# Nanobody variants against a Leptospira STAS domain protein

The target, a STAS domain protein from Leptospira (possibly a single domain of it): MEYIRKYSYFEIRKKTKAVEIEPLVAEVNDQVLNELNSVLAMAFYETNRHVKLEISKFDTLPFTVIEKLIKYALDLREKNRVLILSKPKPPIRKYIKTFSLEELILIL

The starting nanobody: EVQLVESGGGVVQPGGSLRLSCAASGFTLSTGISYWYRQAAGIERELIASIIGKSYKLYADSVKGRFTISRDNSENTMYLQMNSLRAEDTGLYYCVKDLNLRGISFPPELVWGQGTLVTVSS

Structure prediction before any mutation:
Amino acid sequence: MEYIRKYSYFEIRKKTKAVEIEPLVAEVNDQVLNELNSVLAMAFYETNRHVKLEISKFDTLPFTVIEKLIKYALDLREKNRVLILSKPKPPIRKYIKTFSLEELILIL
Amino acid sequence: EVQLVESGGGVVQPGGSLRLSCAASGFTLSTGISYWYRQAAGIERELIASIIGKSYKLYADSVKGRFTISRDNSENTMYLQMNSLRAEDTGLYYCVKDLNLRGISFPPELVWGQGTLVTVSS
Repeated sequence: MEYIRKYSYFEIRKKTKAVEIEPLVAEVNDQVLNELNSVLAMAFYETNRHVKLEISKFDTLPFTVIEKLIKYALDLREKNRVLILSKPKPPIRKYIKTFSLEELILIL
Repeated sequence: EVQLVESGGGVVQPGGSLRLSCAASGFTLSTGISYWYRQAAGIERELIASIIGKSYKLYADSVKGRFTISRDNSENTMYLQMNSLRAEDTGLYYCVKDLNLRGISFPPELVWGQGTLVTVSS
């Protein structure tokens, strides 16, 4: 069964093939990042589902957050799962392209 | 035939250095995702280093600052330079390649070498 769960800063949708995470805010502060870590951890336990993070609201992400996403994507890949970053704005897209990280992370 | 062959393991004293090599045949190492794993006796294997895409390198906290992953595309060989070796670095070291390129519709296809043994003891 597919379902929706809404947290303070993110909405989670469990779909057949993916867990979809959508930010409800555009600001990136410690509280938002702490909740992101929590929802990514919960999404990891939804085995056999990919993880899709919609990031159109974020102008940038701290480098430490991007590195955490890369580590998360590697952990998913080991389990035959993919991290999908949906609608990154140009600064984030440029970073991913500079390092050819689209070979690990699916960009939509 | 698709194959990864590790070499360069051996016995070394604490504080010493080793350089591991991983030669690939049947596919190229120049793109995609390549890994070094290690496994100590009685422990689950540990991802210790990756090289992703063009040049992005990632290390486990346990080896950061002491180990360096690199790749020589002209020789189709990946390396792990291991410095300041410690007893806890003892284990079987594997190189690993994901043969699947980017694309959500294809699951990872990992190729593993047979491993090269590193023993750090006095």

The site is mostly helical. Target Ile70, Leu74, Phe99, Leu101 and Leu104 offer a hydrophobic surface, with charged Glu67, Lys71, Arg77, Glu78, Glu102 and Glu103 alongside. Target Asn80 in a loop and Leu106 in a strand extend the site.

Nothing here is measured: both the structures and the outcomes are computed. Numbering is sequential along each chain and follows no antibody scheme. Each variant is built on, and compared with, the best design so far, called the incumbent.

## 1. Positions 35, 52 and 58

This variant has phenylalanine in place of Tyr35 in CDR1, plus leucine in place of Ile52 and tyrosine in place of Leu58 in CDR2. Tyr35 rests on target Leu74, Ile52 on target Leu74, Leu101 and Leu104, and Leu58 on target Lys71.

The predicted verdict is detrimental, so the starting design stays. No reliable bound structure emerges, leaving no contacts to show which swap is responsible.

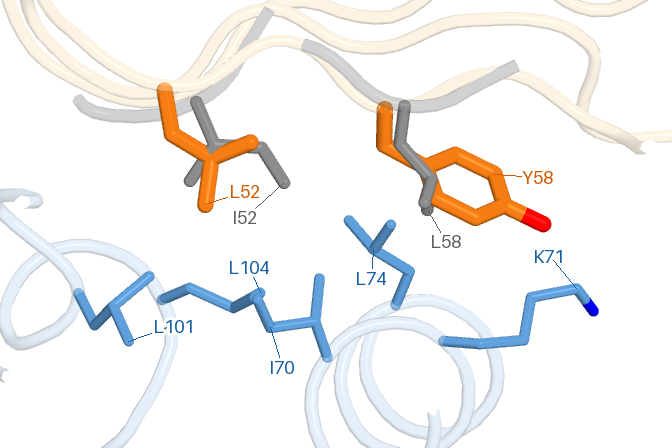
Leucine in place of Ile52 and tyrosine in place of Leu58 (old side chains gray, new orange), with target Ile70, Lys71, Leu74, Leu101 and Leu104 in blue. These views use one predicted model apiece and draw its polar contacts as dashes; the text counts only contacts that most of the models share.

## 2. Positions 58 and 104

Tyrosine in place of Leu58 now comes with serine in place of Ile104 in CDR3. Leu58 touches target Lys71, and Ile104 lies against target His50 and Leu106.

When these swaps are introduced, predicted binding improves, and both are carried forward. Tyr58 reaches target Leu74 as well as Lys71, while Ser104 hydrogen-bonds to the backbone of target Glu102. Binder Ile33 and Ser50 also pick up target Arg77 and Leu74, respectively. The ring probably covers more helix surface, and the small serine may let CDR3 approach the target's main chain.

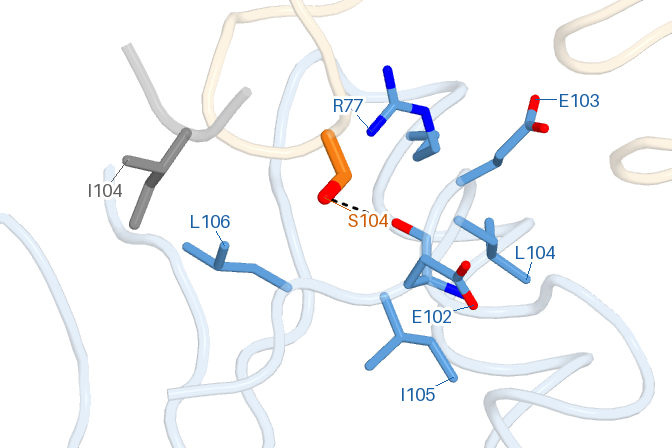
Serine in place of Ile104, with the old binder overlaid on the new pose, near target Arg77, Glu102 and Leu106.

## 3. Positions 31, 35 and 55

The swaps are glycine in place of Thr31 and phenylalanine in place of Tyr35 in CDR1, and glycine in place of Ser55 in CDR2. Thr31 grazes target Glu103, Tyr35 sits on target Leu74, and Ser55 has no consistent partner.

Afterward, computed affinity is higher, and all three join the incumbent. The swapped positions keep the same contacts, but binder Lys54 now meets target Ser100, and framework Lys64 forms a salt bridge with target Glu67. A subtle repositioning may explain the gain.

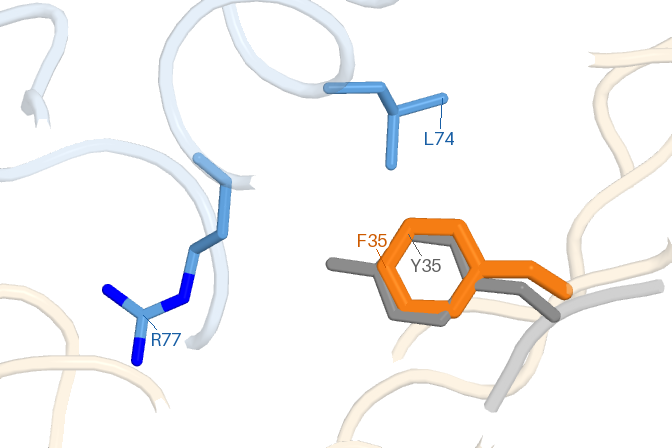
Phenylalanine in place of Tyr35, beside target Leu74 and Arg77.

## 4. Positions 53, 58 and 106

Next come isoleucine in place of Gly53, asparagine in place of Tyr58 and glutamate in place of Phe106. In CDR2, Gly53 brushes target Ser100 and Glu103, and Tyr58 covers target Lys71 and Leu74. In CDR3, Phe106 makes a backbone hydrogen bond to target Arg77.

Swapped into the incumbent, these severely impair modelled binding, and no dependable pose remains. Crowding at position 53 and loss of the ring at 58 are both plausible causes.

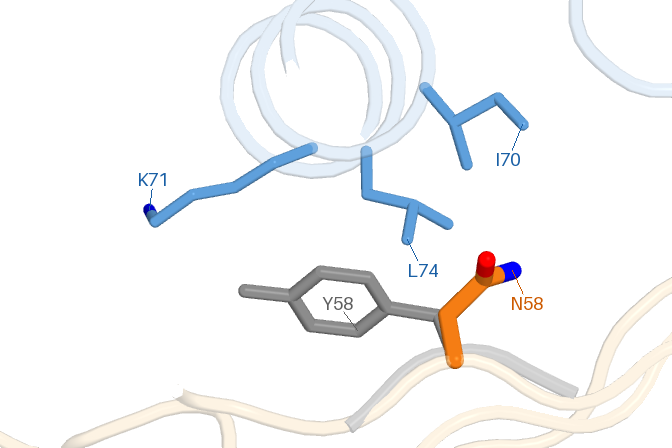
Asparagine in place of Tyr58, overlaid on the earlier pose, with target Ile70, Lys71 and Leu74.

## 5. Positions 33, 100 and 105

CDR1 takes leucine in place of Ile33, which touches target Leu104. CDR3 takes isoleucine in place of Asn100, which skims target Arg77, and alanine in place of Ser105, which contacts target Leu106.

The computed verdict is strongly detrimental. Leu33 and Ala105 keep their partners, but Leu33 and Ile100 now press on target Glu103. Binder Lys64 loses its salt bridge, and Ser104 its bond to target Glu102. Hydrocarbon beside a carboxylate may be a poor match that shifts the loops.

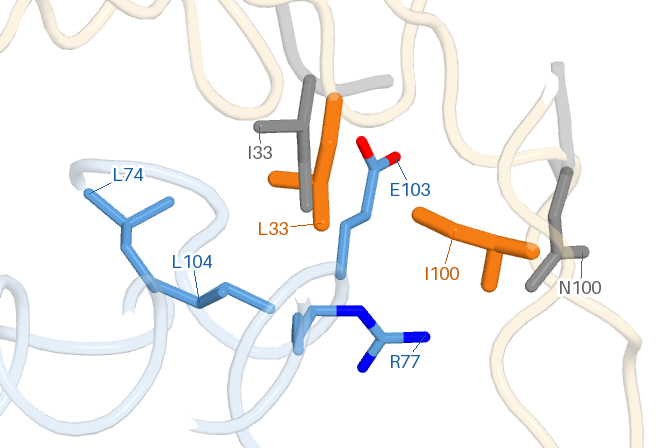
Leucine in place of Ile33 and isoleucine in place of Asn100, near target Arg77, Glu103 and Leu104.

## 6. Positions 53 and 56

Aspartate goes in place of both Gly53 and Tyr56 in CDR2. Gly53 lightly touches target Ser100 and Glu103, while Tyr56 nestles against target Ile70, Phe99 and Leu101.

With these introduced, predicted binding is greatly weakened, and the nanobody's placement becomes uncertain. Likely, Asp56 brings charge into a hydrophobic patch, and Asp53 may also repel target Glu103.

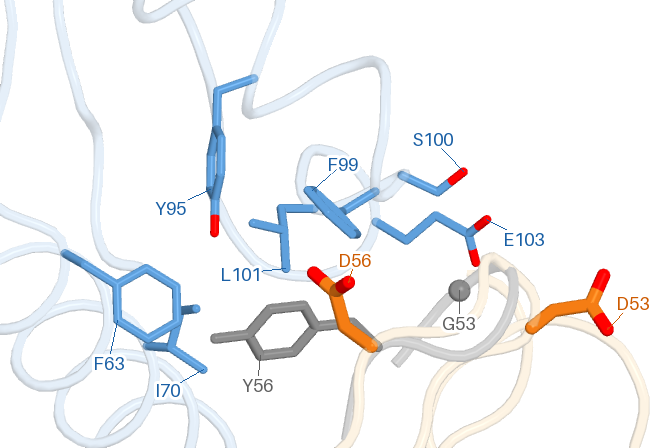
Aspartate in place of Gly53 and Tyr56, overlaid on the earlier pose, with target Ile70, Phe99, Leu101 and Glu103.

## 7. Positions 33 and 98

Here glutamate stands in place of both Ile33 and Asp98. Ile33 contacts target Leu104, and Asp98, in CDR3, forms a salt bridge with target Arg77.

After the swaps, expected affinity is far lower, with no trustworthy complex to inspect. Glu33 presumably suits a leucine neighbour poorly. Glu98 keeps the charge, but its extra methylene could spoil the bridge's geometry.

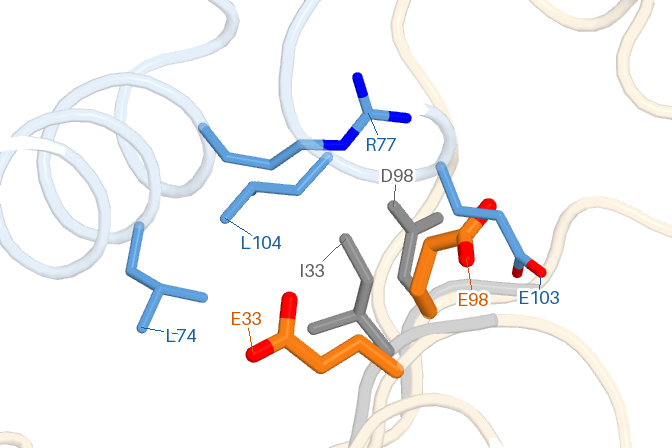
Glutamate in place of Ile33 and Asp98, overlaid on the earlier pose, near target Arg77 and Leu104.

## 8. Positions 52 and 98

This variant pairs leucine in place of Ile52 with asparagine in place of Asp98. Ile52 sits among target Leu74, Leu101 and Leu104, and Asp98 pairs with target Arg77.

Placed in the incumbent, the pair sharply impairs predicted binding and leaves the pose unresolved. Both swaps preserve size, but asparagine cannot form a salt bridge and leucine branches at a different carbon. Either difference could matter.

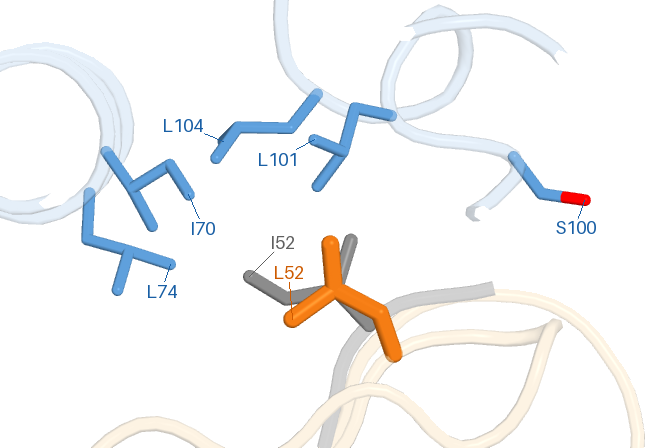
Leucine in place of Ile52, overlaid on the earlier pose, among target Leu74, Leu101 and Leu104.

## 9. Positions 35, 105 and 107

The swaps are tyrosine in place of Phe35 and, in CDR3, proline in place of Ser105 and isoleucine in place of Pro107. Phe35 contacts target Leu74, Ser105 meets target Leu106, and Pro107 grazes target Arg77 and Asn80.

The predicted verdict is inconsequential, so the incumbent stays. Tyr35 keeps target Leu74, Pro105 spans target Leu104, Ile105 and Leu106, and Ile107 only brushes target Arg77. Binder Lys64 loses its salt bridge. These positions may be tolerant, or gains and losses may cancel.

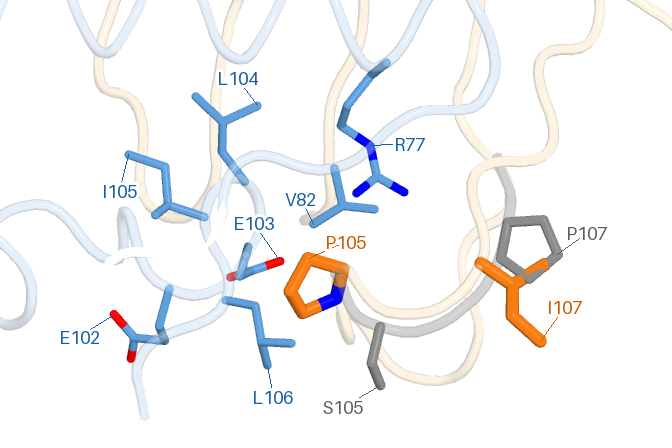
Proline in place of Ser105 and isoleucine in place of Pro107, near target Arg77, Leu104, Ile105 and Leu106.

## 10. Positions 32, 53 and 104

Histidine goes in place of both Gly32 and Gly53, and leucine in place of Ser104. Gly32, in CDR1, makes a backbone hydrogen bond to target Glu103, which Gly53 skims. Ser104 hydrogen-bonds with target Arg77, Glu102 and Leu106 and touches target Leu104 and Ile105.

When these are introduced, modelled binding is much weaker, and no convincing complex forms. All three put bulk where a small residue lies near the target, so crowding is a reasonable guess.

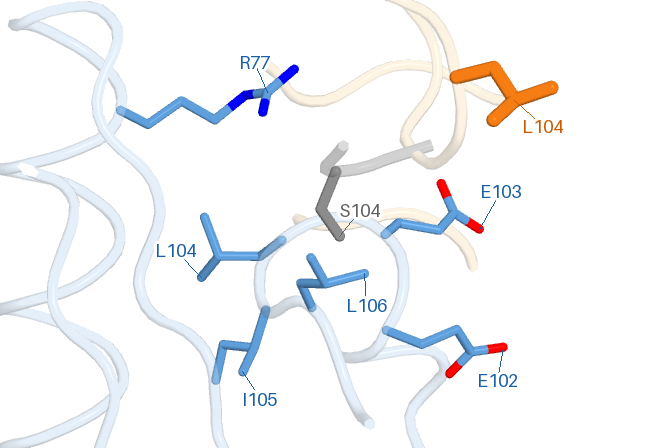
Leucine in place of Ser104, overlaid on the earlier pose, with target Arg77, Glu102 and Leu106.

## 11. Positions 56 and 106

This one has glutamate in place of both Tyr56 and Phe106. Tyr56 lies on target Ile70, Phe99 and Leu101, and the backbone of Phe106 bonds to target Arg77.

Afterward, predicted affinity is far lower, and the binding mode is unclear. Glutamate can still make a backbone bond, so charge against the hydrophobic partners of position 56 is the more obvious suspect, though Glu106 is not cleared.

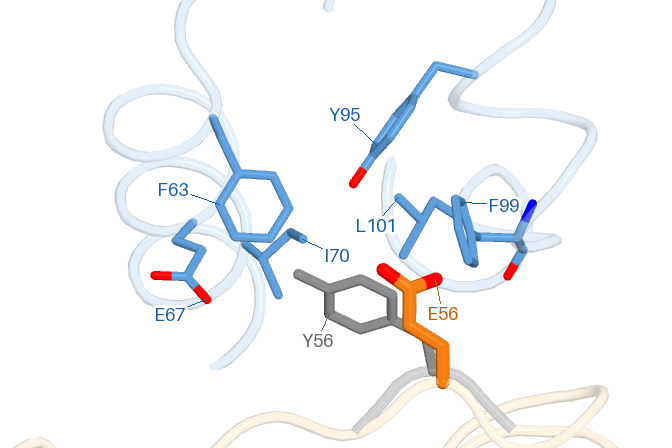
Glutamate in place of Tyr56, overlaid on the earlier pose, facing target Ile70, Phe99 and Leu101.

## 12. Positions 52 and 56

CDR2 takes leucine in place of Ile52 and aspartate in place of Tyr56. Between them, the old residues cover target Ile70, Leu74, Phe99, Leu101 and Leu104.

Swapped in together, they badly impair computed binding, with no reliable pose. Disruption of the hydrophobic core is the likely cause. Every variant with Leu52 fares worse, but each has other swaps, so its own cost is unknown.

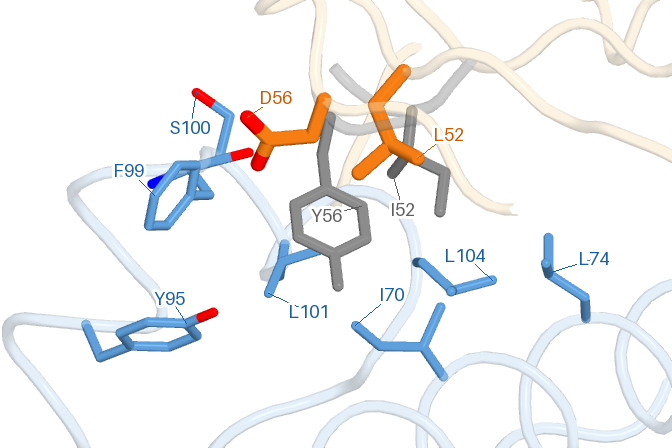
Leucine in place of Ile52 and aspartate in place of Tyr56, overlaid on the earlier pose, with target Ile70, Leu74, Phe99 and Leu101.

## 13. Positions 56 and 108

Here phenylalanine stands in place of Tyr56, and alanine in place of Pro108 in CDR3. Tyr56 contacts target Ile70, Phe99 and Leu101, and Pro108 rests on target Arg77 and Asn80.

The predicted verdict is beneficial, and both swaps are carried forward. Each residue keeps its partners, Ala108 adds a backbone hydrogen bond to target Asn80, and framework Trp112 gains contact with target Glu78. Alanine has the backbone NH that proline lacks, which may explain the new bond. Dropping the hydroxyl at 56 may also suit the hydrophobic patch, but the two effects cannot be separated.

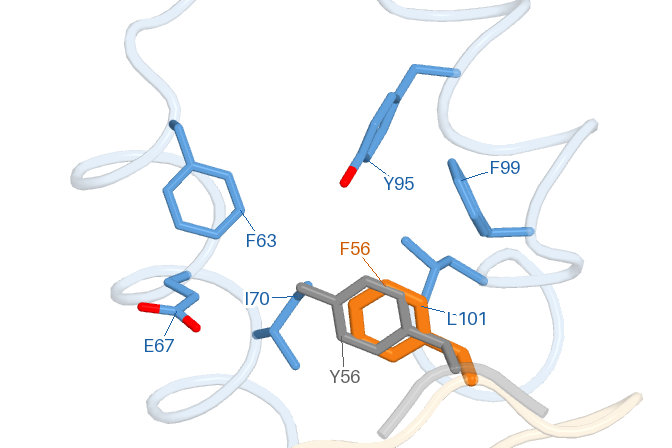
Phenylalanine in place of Tyr56, beside target Ile70, Phe99 and Leu101.

## 14. Positions 98 and 105

CDR3 takes lysine in place of Asp98, the salt-bridge partner of target Arg77, and valine in place of Ser105, which touches target Leu106.

Once they are introduced, expected binding is greatly weakened, and the nanobody cannot be placed with confidence. Lys98 probably turns attraction to the arginine into repulsion, although the valine could contribute.

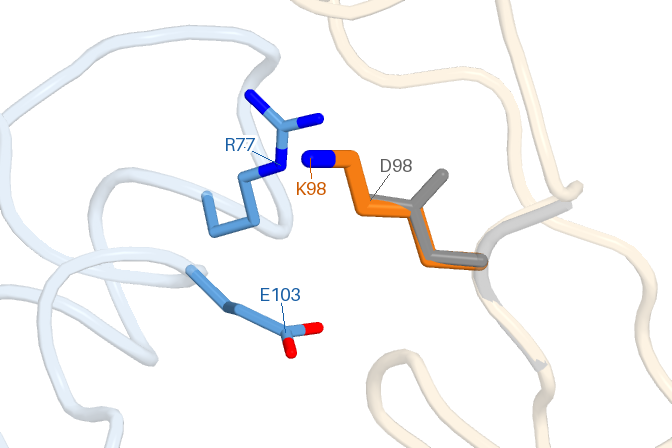
Lysine in place of Asp98, overlaid on the earlier pose, near target Arg77 and Glu103.

## 15. Positions 58 and 104

The swaps are arginine in place of Tyr58 and isoleucine in place of Ser104. Tyr58 now covers target Ile70, Lys71 and Leu74, while Ser104 hydrogen-bonds with target Arg77, Glu102 and Leu106.

After these, modelled affinity is much lower. Arg58 keeps target Ile70 and Lys71 but loses Leu74. Ile104 touches target Val82, Leu104 and Leu106 without serine's hydrogen bonds. Binder Ile33 and Ser105 lose target Arg77 and Leu106, respectively. The added packing apparently cannot offset these losses, and Arg58 may also repel target Lys71.

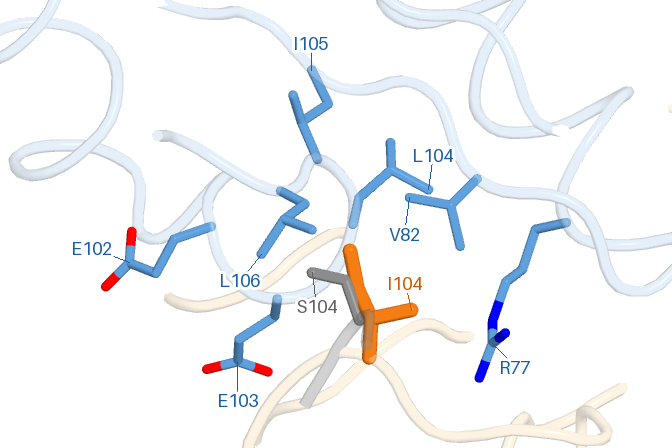
Isoleucine in place of Ser104, among target Arg77, Val82, Glu102, Leu104 and Leu106.

## 16. Positions 54 and 108

This variant has glycine in place of Lys54 in CDR2 and phenylalanine in place of Ala108. Lys54 only brushes target Ser100. Ala108 sits on target Arg77 and Asn80, with a backbone bond to the latter.

Added to the incumbent, the pair strongly impairs predicted binding. Phe108 keeps those contacts and adds target Arg81 and Val82, and binder Phe106 reaches target His50. However, Ser104 loses its bonds to target Arg77 and Glu102 and its contact with target Leu104. The large ring may lever CDR3 out of position.

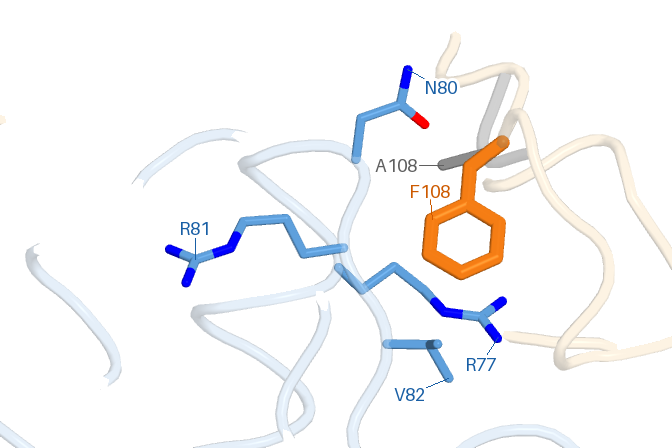
Phenylalanine in place of Ala108, with target Arg77, Asn80, Arg81 and Val82.

## 17. Positions 58 and 107

Next are glycine in place of Tyr58 and alanine in place of Pro107. Tyr58 lies across target Ile70, Lys71 and Leu74, while Pro107 skims target Arg77 and Asn80.

The computed verdict is heavily detrimental, with no dependable structure. Since position 107 accepts isoleucine in variant 9, the missing ring at 58 seems the likelier cause.

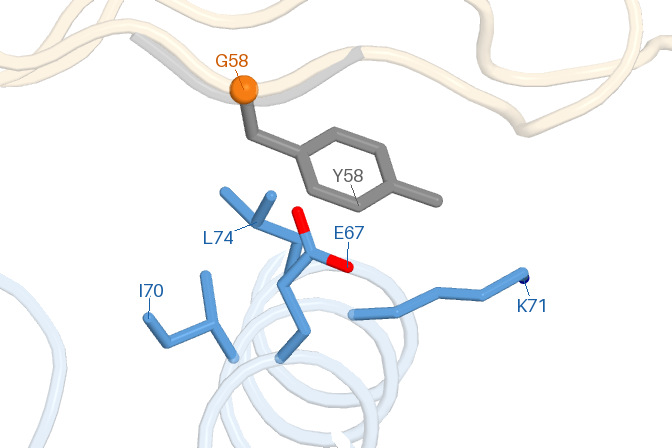
Glycine in place of Tyr58, overlaid on the earlier pose, beside target Ile70, Lys71 and Leu74.

## 18. Positions 98 and 104

Leucine in place of Asp98 comes with tyrosine in place of Ser104. Both old residues engage target Arg77, and Ser104 also bonds to the backbone of target Glu102 and Leu106.

When these are introduced, predicted binding is far weaker. Leu98 merely rests on target Arg77, and Tyr104 on target Leu106. Binder Ser105 loses target Leu106, while Phe106 loses its bond to target Arg77 and Ala108 its packing there. Removing two polar anchors probably unseats much of CDR3.

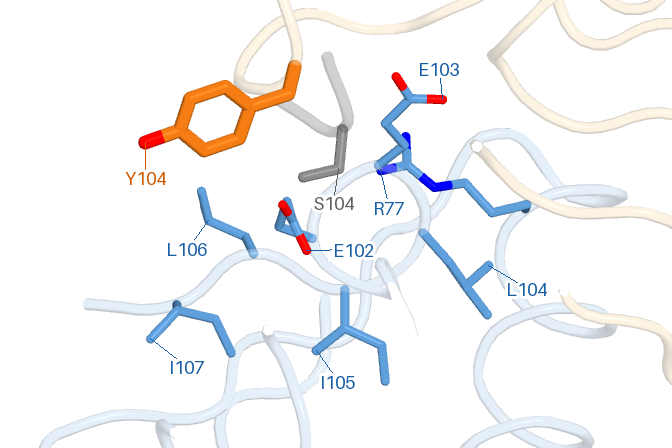
Tyrosine in place of Ser104, near target Arg77, Glu102, Leu104 and Leu106.

## The best design and what this target wants

Variant 13 is the best overall, and is predicted to bind far better than the start. It carries Gly31, Phe35, Gly55, Phe56, Tyr58, Ser104 and Ala108.

Its sequence: EVQLVESGGGVVQPGGSLRLSCAASGFTLSGGISFWYRQAAGIERELIASIIGKGFKYYADSVKGRFTISRDNSENTMYLQMNSLRAEDTGLYYCVKDLNLRGSSFPAELVWGQGTLVTVSS

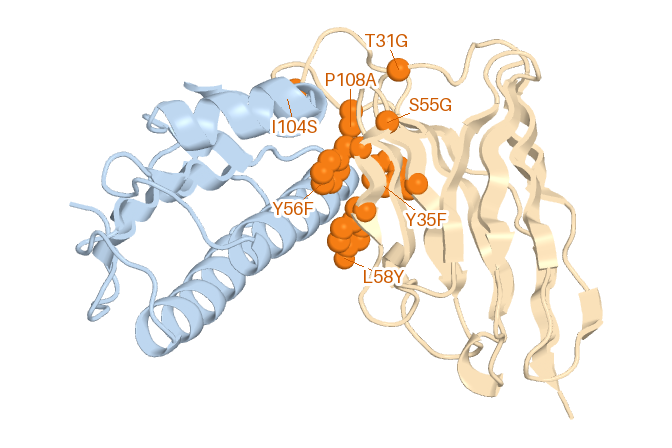
The whole final complex, with the target pale blue, the binder pale orange, and side chains that differ from the start as orange spheres.

Because the swaps always come in groups, preferences at single positions are inferences. The predictions favor a hydrophobic face from CDR1 and CDR2: Ile33 and Ile52 against the target's leucines, an aromatic ring at 35 on target Leu74, phenylalanine at 56 on target Ile70, Phe99 and Leu101, and tyrosine at 58 across target Ile70, Lys71 and Leu74.

In CDR3 they favor polar anchors. Asp98 pairs with target Arg77, a small serine at 104 bonds to the target's backbone, and the main chain at 106 and 108 bonds to target Arg77 and Asn80, respectively. Binder positions 105 and 107 appear more forgiving.

The predictions argue against an acid at binder position 33 or 56, replacing Asp98, losing the ring at 58, enlarging Gly32 or Gly53, and bulk at 104 or 108. They also disfavor extra hydrophobic contact when it costs CDR3 its hydrogen bonds.